Biochemist: The target is a lipoyl-binding domain-containing protein from Candidatus Bipolaricaulota: MMDIVVPDLGEVGEVKLVRWLVAAGEEVEAGEAVAEVEAEKAVFVVEAPVAGVFDRIIVGPGGITRPGEAIARLRAG

The starting antibody Fv is: VH: QVQLVQSGAEVKKPGASVKVSCKAFGYIFTDYGMHWVRQAPGQGLEWVGWITRKSGITNYAQKFQGRVTMTRDTSISTAYMELSRLRSDDTAVYYCARTDPPAGEGGIWGQGTMVTVSS VL: DIQMTQSPSSVSASVGDRVTIACRASESVRFDLNWYQQRPGKAPQLLIYAASALDSGVPSRFSGSGSGTDFTLTINSLQPEDFATYYCQQLDYDQGTFGGGTKLEIK

Predicted structure:
Amino acid sequence: MMDIVVPDLGEVGEVKLVRWLVAAGEEVEAGEAVAEVEAEKAVFVVEAPVAGVFDRIIVGPGGITRPGEAIARLRAG
Amino acid sequence: QVQLVQSGAEVKKPGASVKVSCKAFGYIFTDYGMHWVRQAPGQGLEWVGWITRKSGITNYAQKFQGRVTMTRDTSISTAYMELSRLRSDDTAVYYCARTDPPAGEGGIWGQGTMVTVSS
Amino acid sequence: DIQMTQSPSSVSASVGDRVTIACRASESVRFDLNWYQQRPGKAPQLLIYAASALDSGVPSRFSGSGSGTDFTLTINSLQPEDFATYYCQQLDYDQGTFGGGTKLEIK
């Protein structure tokens, strides 16, 4: 089990989770886009760090979070 | 336009099998998984299982383990559900439904396939 | 498997009324809970996902709330087209359990 986290986005303190791109239970590849987050006026992609099964979301659509915080769990496979 | 079109109604005898098809239109078939849900006449919705978008890994509701098989033919964008050793209480409308991410992309359901099991 | 208990099983109401339907999970599902509307003879239609997010095109008189084990669907100011059966659903990695349904009938 490992966390998918919002990457360091420089001087950004808060982001909004815009949407999820993968449903729970689906397989993902390393580097696959799994979510979009919005900071100020830019949208950023969050990628799966390794291949595995997308286990569950921690932050729902519209949720506010921060770089470095977990937004989902991944079962590395 | 996005839609799921299912095979036609079936009448079967107890002990037989049925295979329902669900053909997808208007989207990239391998980007989404597929659920199967049934509804006996006058009853509620009952989840049968699902098949994942990439490797076609299946998860079945416990009551159907050993009797249901879900498959896909990605070359014709079609999902299948086969139920074996049919009983009268398997009489139901069977729906396919696309598995969308948590962002709430619309509920894309097939029109339903009535399967009647009678002697 | 997670059990989803829906209450009431049926409710009689008039146009303009406010109705609340409850759904309880046997264990926490966090916010992974959907609500569906099914009109007679039709496939179900998604109303609410992630416990409280309205699906596109759903009228604002529908709302969902709750997290963990206890969830509600509220319909404010019932309209004639709202008389239908409503289902909650939890969907997890290896299960997609529906509640037993709530039939909303015209009084």

Structural biologist: All the structures and binding effects we discuss are computed predictions, not measurements.

Biochemist: I number each chain sequentially, marking antibody residues H: or L: and leaving target residues unprefixed. Does binding go down with H:K54H and H:P102F?

Structural biologist: Yes, predicted binding drops sharply. H:K54 starts with salt bridges to E29 and E32, and H:P102 rests against W20 and I57. Histidine is mostly uncharged and phenylalanine may be too bulky, but without a reliable pose I can't separate their effects.

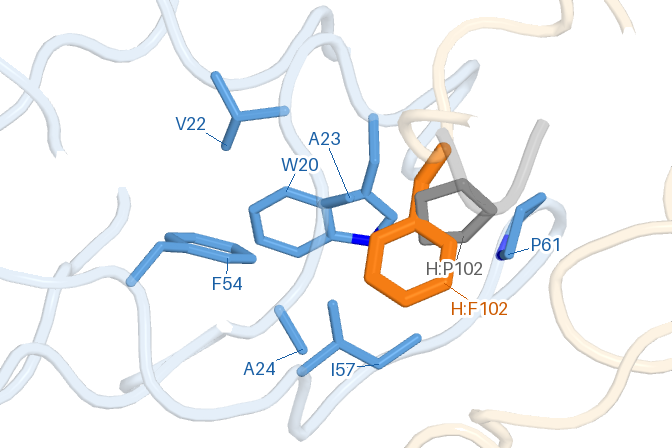
H:P102F near target W20 and I57, with the old side chain gray, the new one orange and target residues blue. Only one of the repeated predictions is pictured each time, with dashes for its possible hydrogen bonds; the text follows the consensus of the predictions, so the two can differ.

Biochemist: Are H:I28T, L:D32N and L:A53S beneficial?

Structural biologist: No, they are predicted to be very detrimental, leaving no dependable pose. Of the original residues, only L:D32 reaches the target, grazing I57, so the contacts don't explain the loss.

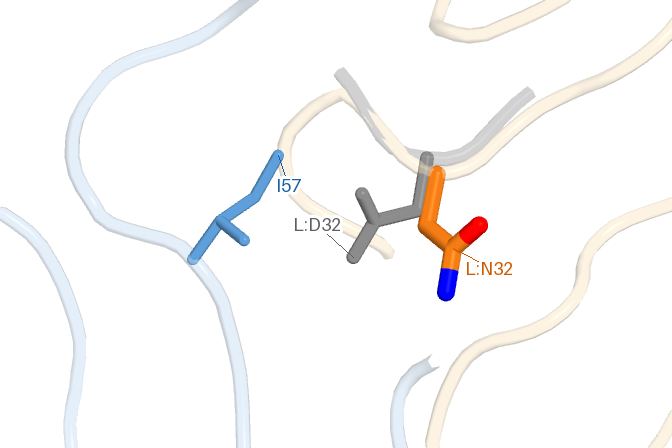
L:D32N beside target I57, overlaid on the earlier pose.

Biochemist: How does H:I28T with H:K54L and L:A53S stack up against the baseline?

Structural biologist: Far behind in predicted binding. Leucine cannot make the H:K54 salt bridges to E29 and E32. However, the pose is uncertain, and the other two mutations also appear in the previous design.

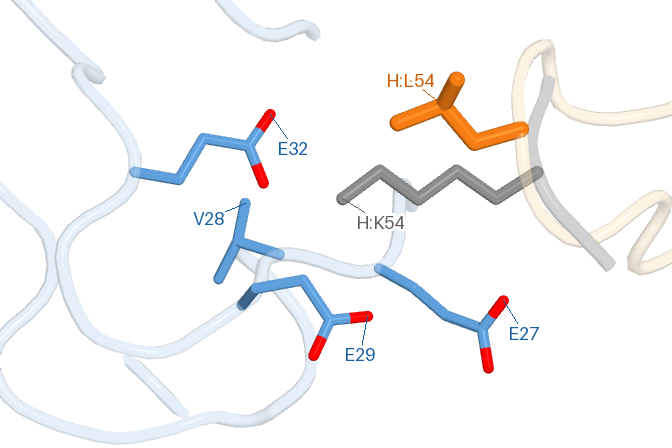
H:K54L near target E29 and E32, overlaid on the earlier pose.

Biochemist: Stronger or weaker with H:G33Y, L:F31L and L:Y49L?

Structural biologist: Much weaker in the prediction, with no trustworthy pose. Tyrosine may crowd the spot where H:G33 skims E26. The leucines remove aromatic rings that lie against the target: L:F31 on I57, I58 and G60, and L:Y49 on P61.

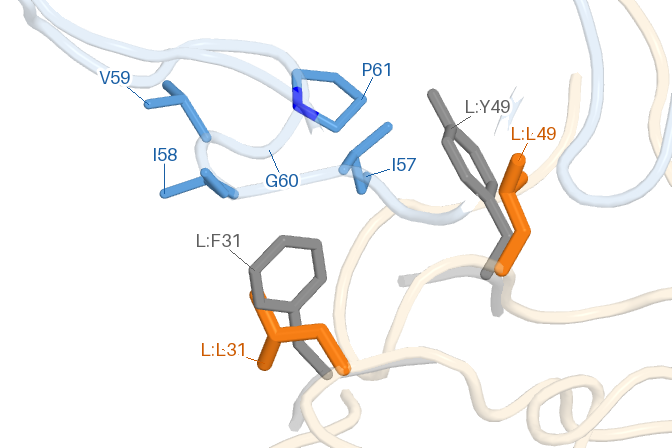
L:F31L and L:Y49L along target I57 to P61, overlaid on the earlier pose.

Biochemist: Is binding better after H:K54G and H:A103G, or not?

Structural biologist: It's predicted to be far worse. H:G54 gives up both salt bridges and only brushes E27, while H:G103 loses alanine's packing against R19. Glycines may also loosen the loops. A new bridge from L:D92 to R56 apparently doesn't compensate.

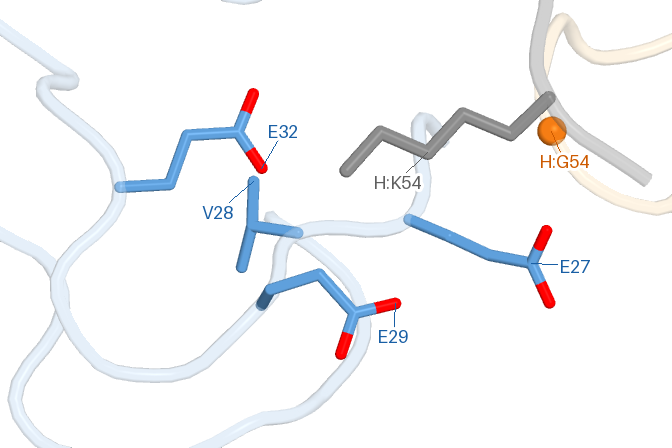
H:K54G with target E27, E29 and E32.

Biochemist: What do L:A50Y and L:A53S do to affinity?

Structural biologist: They raise predicted affinity, making this the new baseline. L:A50 hardly reaches P61, whereas tyrosine packs against W20, I57 and P61 and hydrogen-bonds to the backbone of V22 and A24. A ring tipped with a hydroxyl suits that mix of nonpolar surface and exposed backbone. L:S53 only grazes P61, though neither mutation is tested alone.

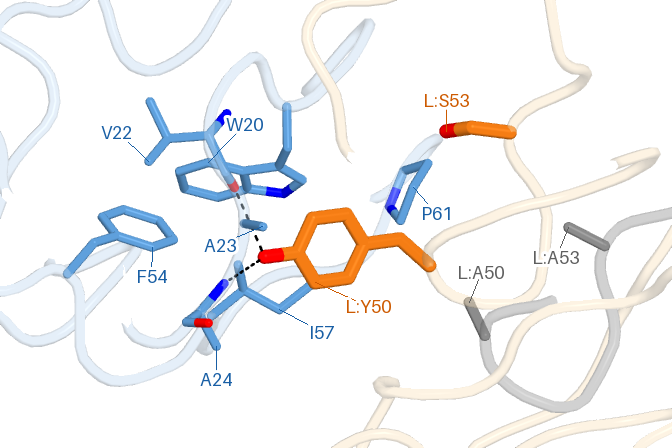
L:A50Y and L:A53S with target W20, V22, A24, I57 and P61.

Biochemist: From there, does binding fall with H:K54L and L:Y50A?

Structural biologist: Yes, modelled binding falls steeply. L:A50 keeps only the P61 contact. H:L54 lies against E29 and makes a backbone hydrogen bond to E27, but lysine's salt bridges are gone, as is the bridge from H:R53 to E26. That may leave the target's acidic patch short of partners.

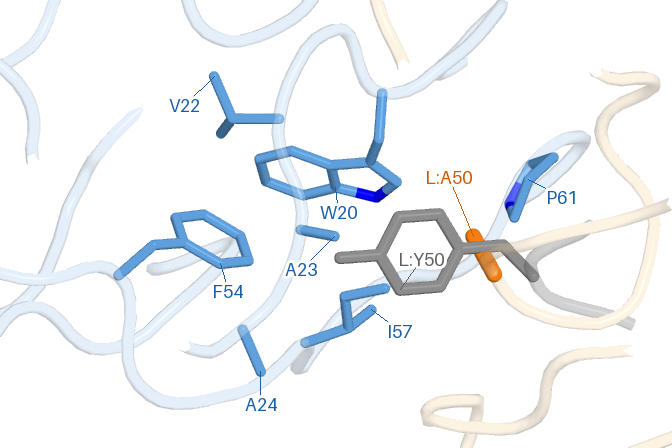
L:Y50A with target W20, I57 and P61.

Biochemist: Can H:E105G, L:R30S and L:Y50A be regarded as beneficial?

Structural biologist: Yes, predicted binding improves, and this becomes the baseline, still carrying L:A53S. L:R30 puts a positive charge next to R56. Serine keeps the packing there, presumably relieves the repulsion, and hydrogen-bonds to the backbone of target I57. L:A50 again contacts just P61, so the tyrosine is dispensable in this combination. Neither H:E105 nor its replacement makes steady contact, though an indirect effect is possible.

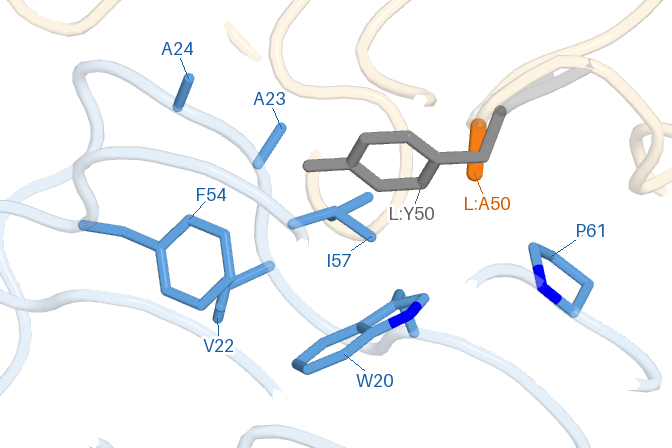
L:Y50A near target W20, V22, A24 and P61.

Biochemist: How does the design with H:T52K, H:P102Y and L:F31N compare?

Structural biologist: Its computed binding is far behind, and its placement is unreliable. In the baseline, H:T52 hydrogen-bonds to E27, H:P102 sits against L21, and L:F31 covers I57 through G60. Lysine and tyrosine may not fit, and asparagine seems a poor match for that nonpolar stretch.

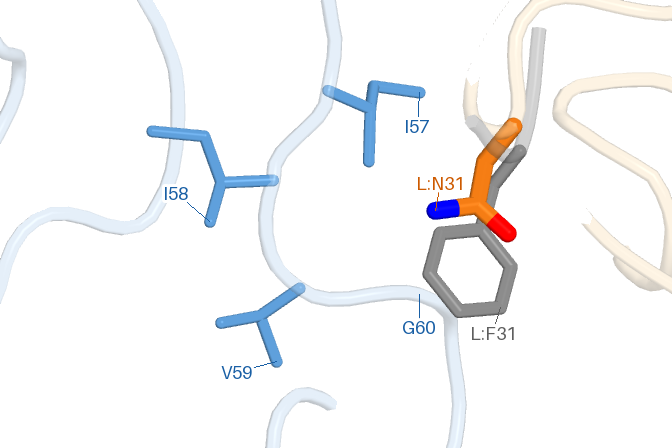
L:F31N with target I57, I58, V59 and G60.

Biochemist: Which word fits H:W50N with H:R53L, stronger or weaker?

Structural biologist: Weaker, by a wide predicted margin. H:W50 lies against G25, which asparagine no longer holds. H:R53 pairs with E32 and hydrogen-bonds to the E27 backbone, while leucine merely brushes E27. Losing the broad ring, the charge or both could be responsible.

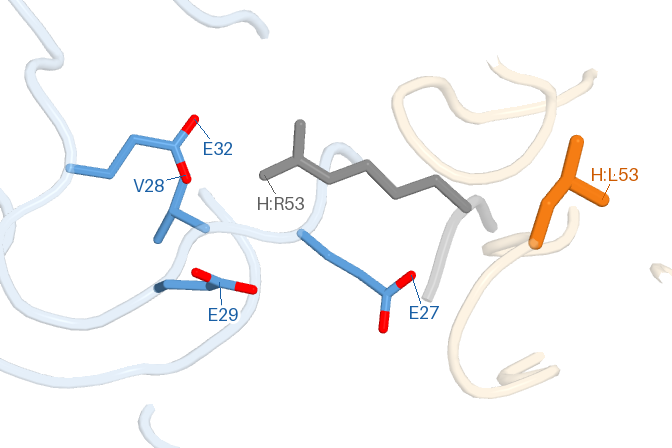
H:R53L with target E27 and E32.

Biochemist: Is binding better after L:D32I, L:Y49T and L:Y93F?

Structural biologist: No, it's predicted to be much worse. L:D32 forms a salt bridge with R56 and a hydrogen bond to the I57 backbone, whereas isoleucine only packs against R56. L:T49 loses faint contacts with R19 and W20, and L:F93 keeps R75 but trades D55 for G25. The whole pose moves, so blame is hard to assign.

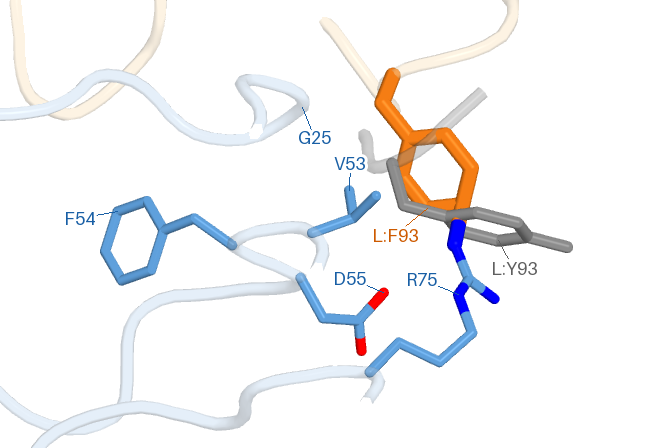
L:Y93F with target G25, D55 and R75.

Biochemist: What happens to affinity with H:I57R and L:D32N?

Structural biologist: Predicted affinity is greatly reduced. H:R57 gains a salt bridge to E27 and a hydrogen bond to the G25 backbone, but H:T52 and H:K54 lose their bonds to E27. L:N32 scarcely touches R56 and I57. Asparagine is about aspartate's size, which suggests the charge matters there.

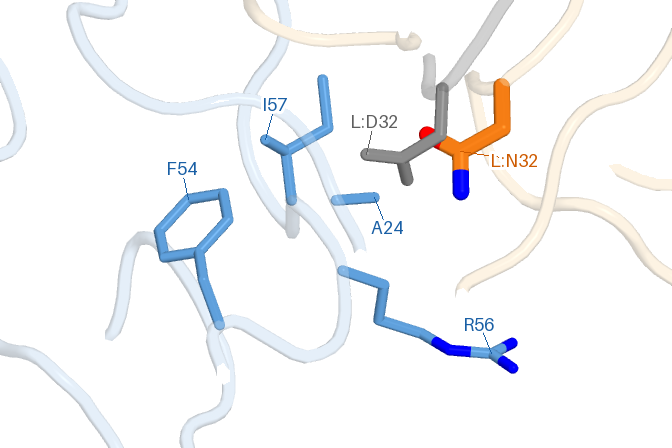
L:D32N with target R56 and I57.

Biochemist: Does binding go down with H:G107A, L:L91I and L:D92N?

Structural biologist: Yes, it's predicted to go down. L:I91 keeps the backbone hydrogen bond to R56 and adds packing against A24, and H:A107, like the glycine, has no steady contact. L:N92 avoids aspartate's like charge beside D55 but surrenders the R56 salt bridge, possibly a net loss.

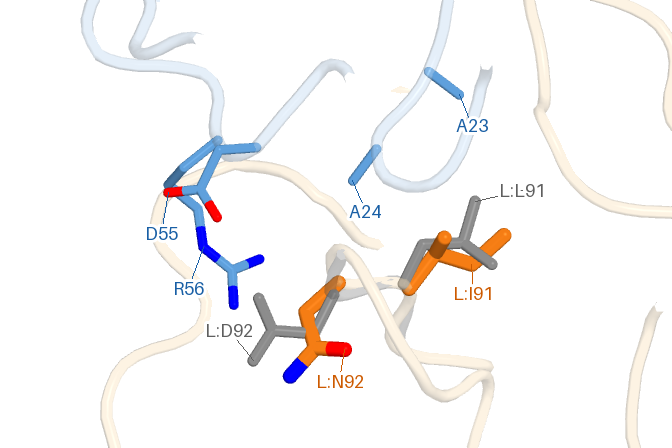
L:D92N and L:L91I with target A24, D55 and R56.

Biochemist: Would you call H:T99K with L:L91Y beneficial?

Structural biologist: No, detrimental to modelled binding. H:K99 forms a salt bridge with E26, which threonine hardly reaches. But L:Y91 loses the backbone hydrogen bond to R56, and the L:V29 hydrogen bond and L:D32 salt bridge to R56 go too. The larger ring may disturb that cluster.

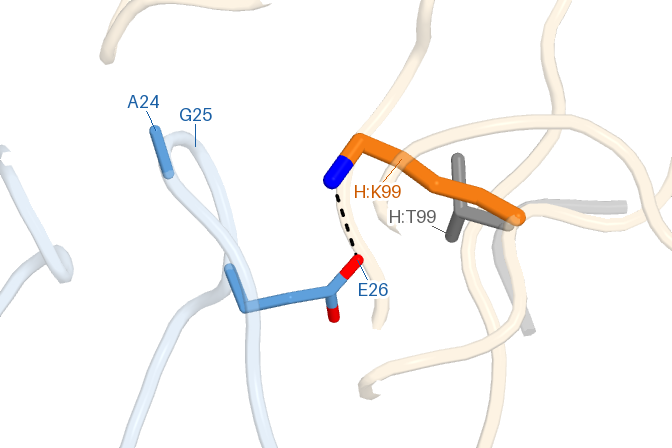
H:T99K with target A24, G25 and E26.

Biochemist: Where does L:S30G with L:D92N stand against the baseline?

Structural biologist: Far behind it in the prediction. L:G30 loses serine's hydrogen bond to the I57 backbone and most of its contact with R56, and L:N92 loses the R56 salt bridge. The pose shifts, which fits the idea that R56 anchors the light chain.

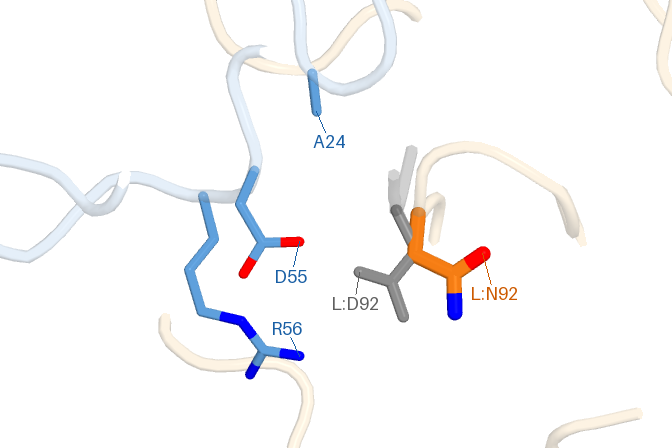
L:D92N with target D55 and R56.

Biochemist: Stronger or weaker with H:K54I and H:P101R?

Structural biologist: Predicted stronger, so both enter the baseline. H:P101 only skims L21 and E26, whereas arginine forms salt bridges with E26 and E32. H:I54 gives up the E29 bridge but keeps the backbone hydrogen bond to E27 and packs against E27 and E29. Earlier designs lacking H:K54 fare badly, so perhaps the new arginine supplies the missing charge, though the backgrounds differ too.

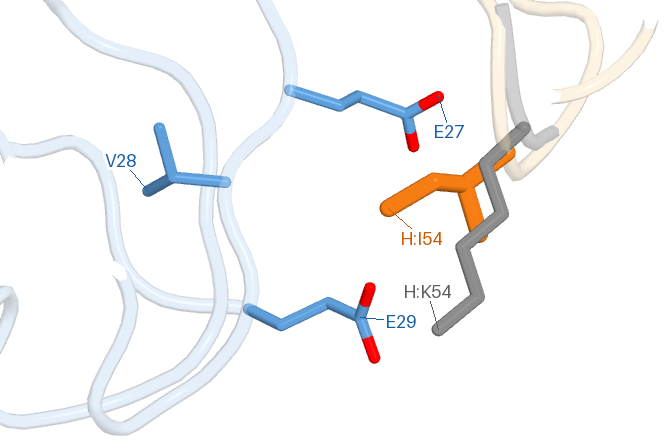
H:K54I with target E27, V28 and E29.

Biochemist: Is binding better after H:I57R and H:D100H, or not?

Structural biologist: Not better; predicted binding is about unchanged, and the baseline stays. H:R57 swaps packing against E27 for a salt bridge, and H:H100 grazes E26 just as aspartate does. This hints that L:D32N is the costly partner in the earlier H:I57R design.

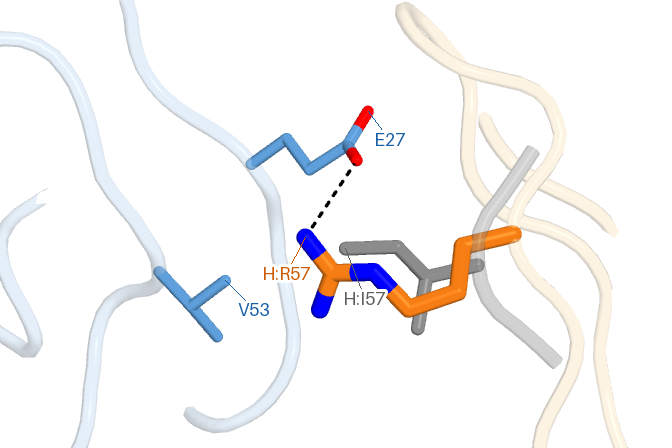
H:I57R with target E27 and V53.

Biochemist: Which design is best overall?

Structural biologist: The one carrying H:K54I, H:P101R, H:E105G, L:R30S and L:A53S. It has a confidently modelled interface and is predicted to bind far better than the start: VH: QVQLVQSGAEVKKPGASVKVSCKAFGYIFTDYGMHWVRQAPGQGLEWVGWITRISGITNYAQKFQGRVTMTRDTSISTAYMELSRLRSDDTAVYYCARTDRPAGGGGIWGQGTMVTVSS VL: DIQMTQSPSSVSASVGDRVTIACRASESVSFDLNWYQQRPGKAPQLLIYAASSLDSGVPSRFSGSGSGTDFTLTINSLQPEDFATYYCQQLDYDQGTFGGGTKLEIK

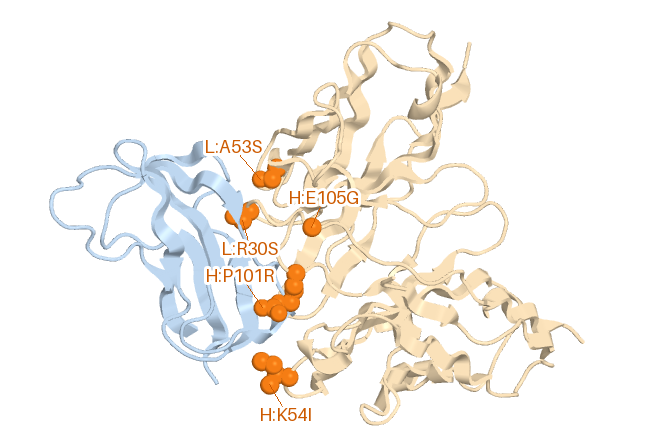
The final complex, with the target pale blue, the binder pale orange and side chains that differ from the start as orange spheres.

Biochemist: What does this target want from a binder?

Structural biologist: The predictions favor matching two oppositely charged patches. On the acidic one, H:R53 and H:R101 supply positive charge for E32 and E26, the small hydroxyl side chains of H:T52 and H:S55 hydrogen-bond to E27, and H:I54 packs alongside. Around R56, they favor acidic L:D32 and L:D92 with a small, neutral L:S30. Aromatic rings cover nearby surface: L:F31 on I57 through G60, H:W50 on G25, and L:Y93 on D55 and R75. Compact H:P102 and H:A103 fit against L21.

They disfavor positive charge beside R56, neutralizing its aspartate partners, shrinking L:F31 or H:W50, and removing positive charge from the acidic patch without replacing it. An extra salt bridge doesn't appear to pay when the contacts around R56 suffer. Since every design changes several residues, these preferences remain inferences.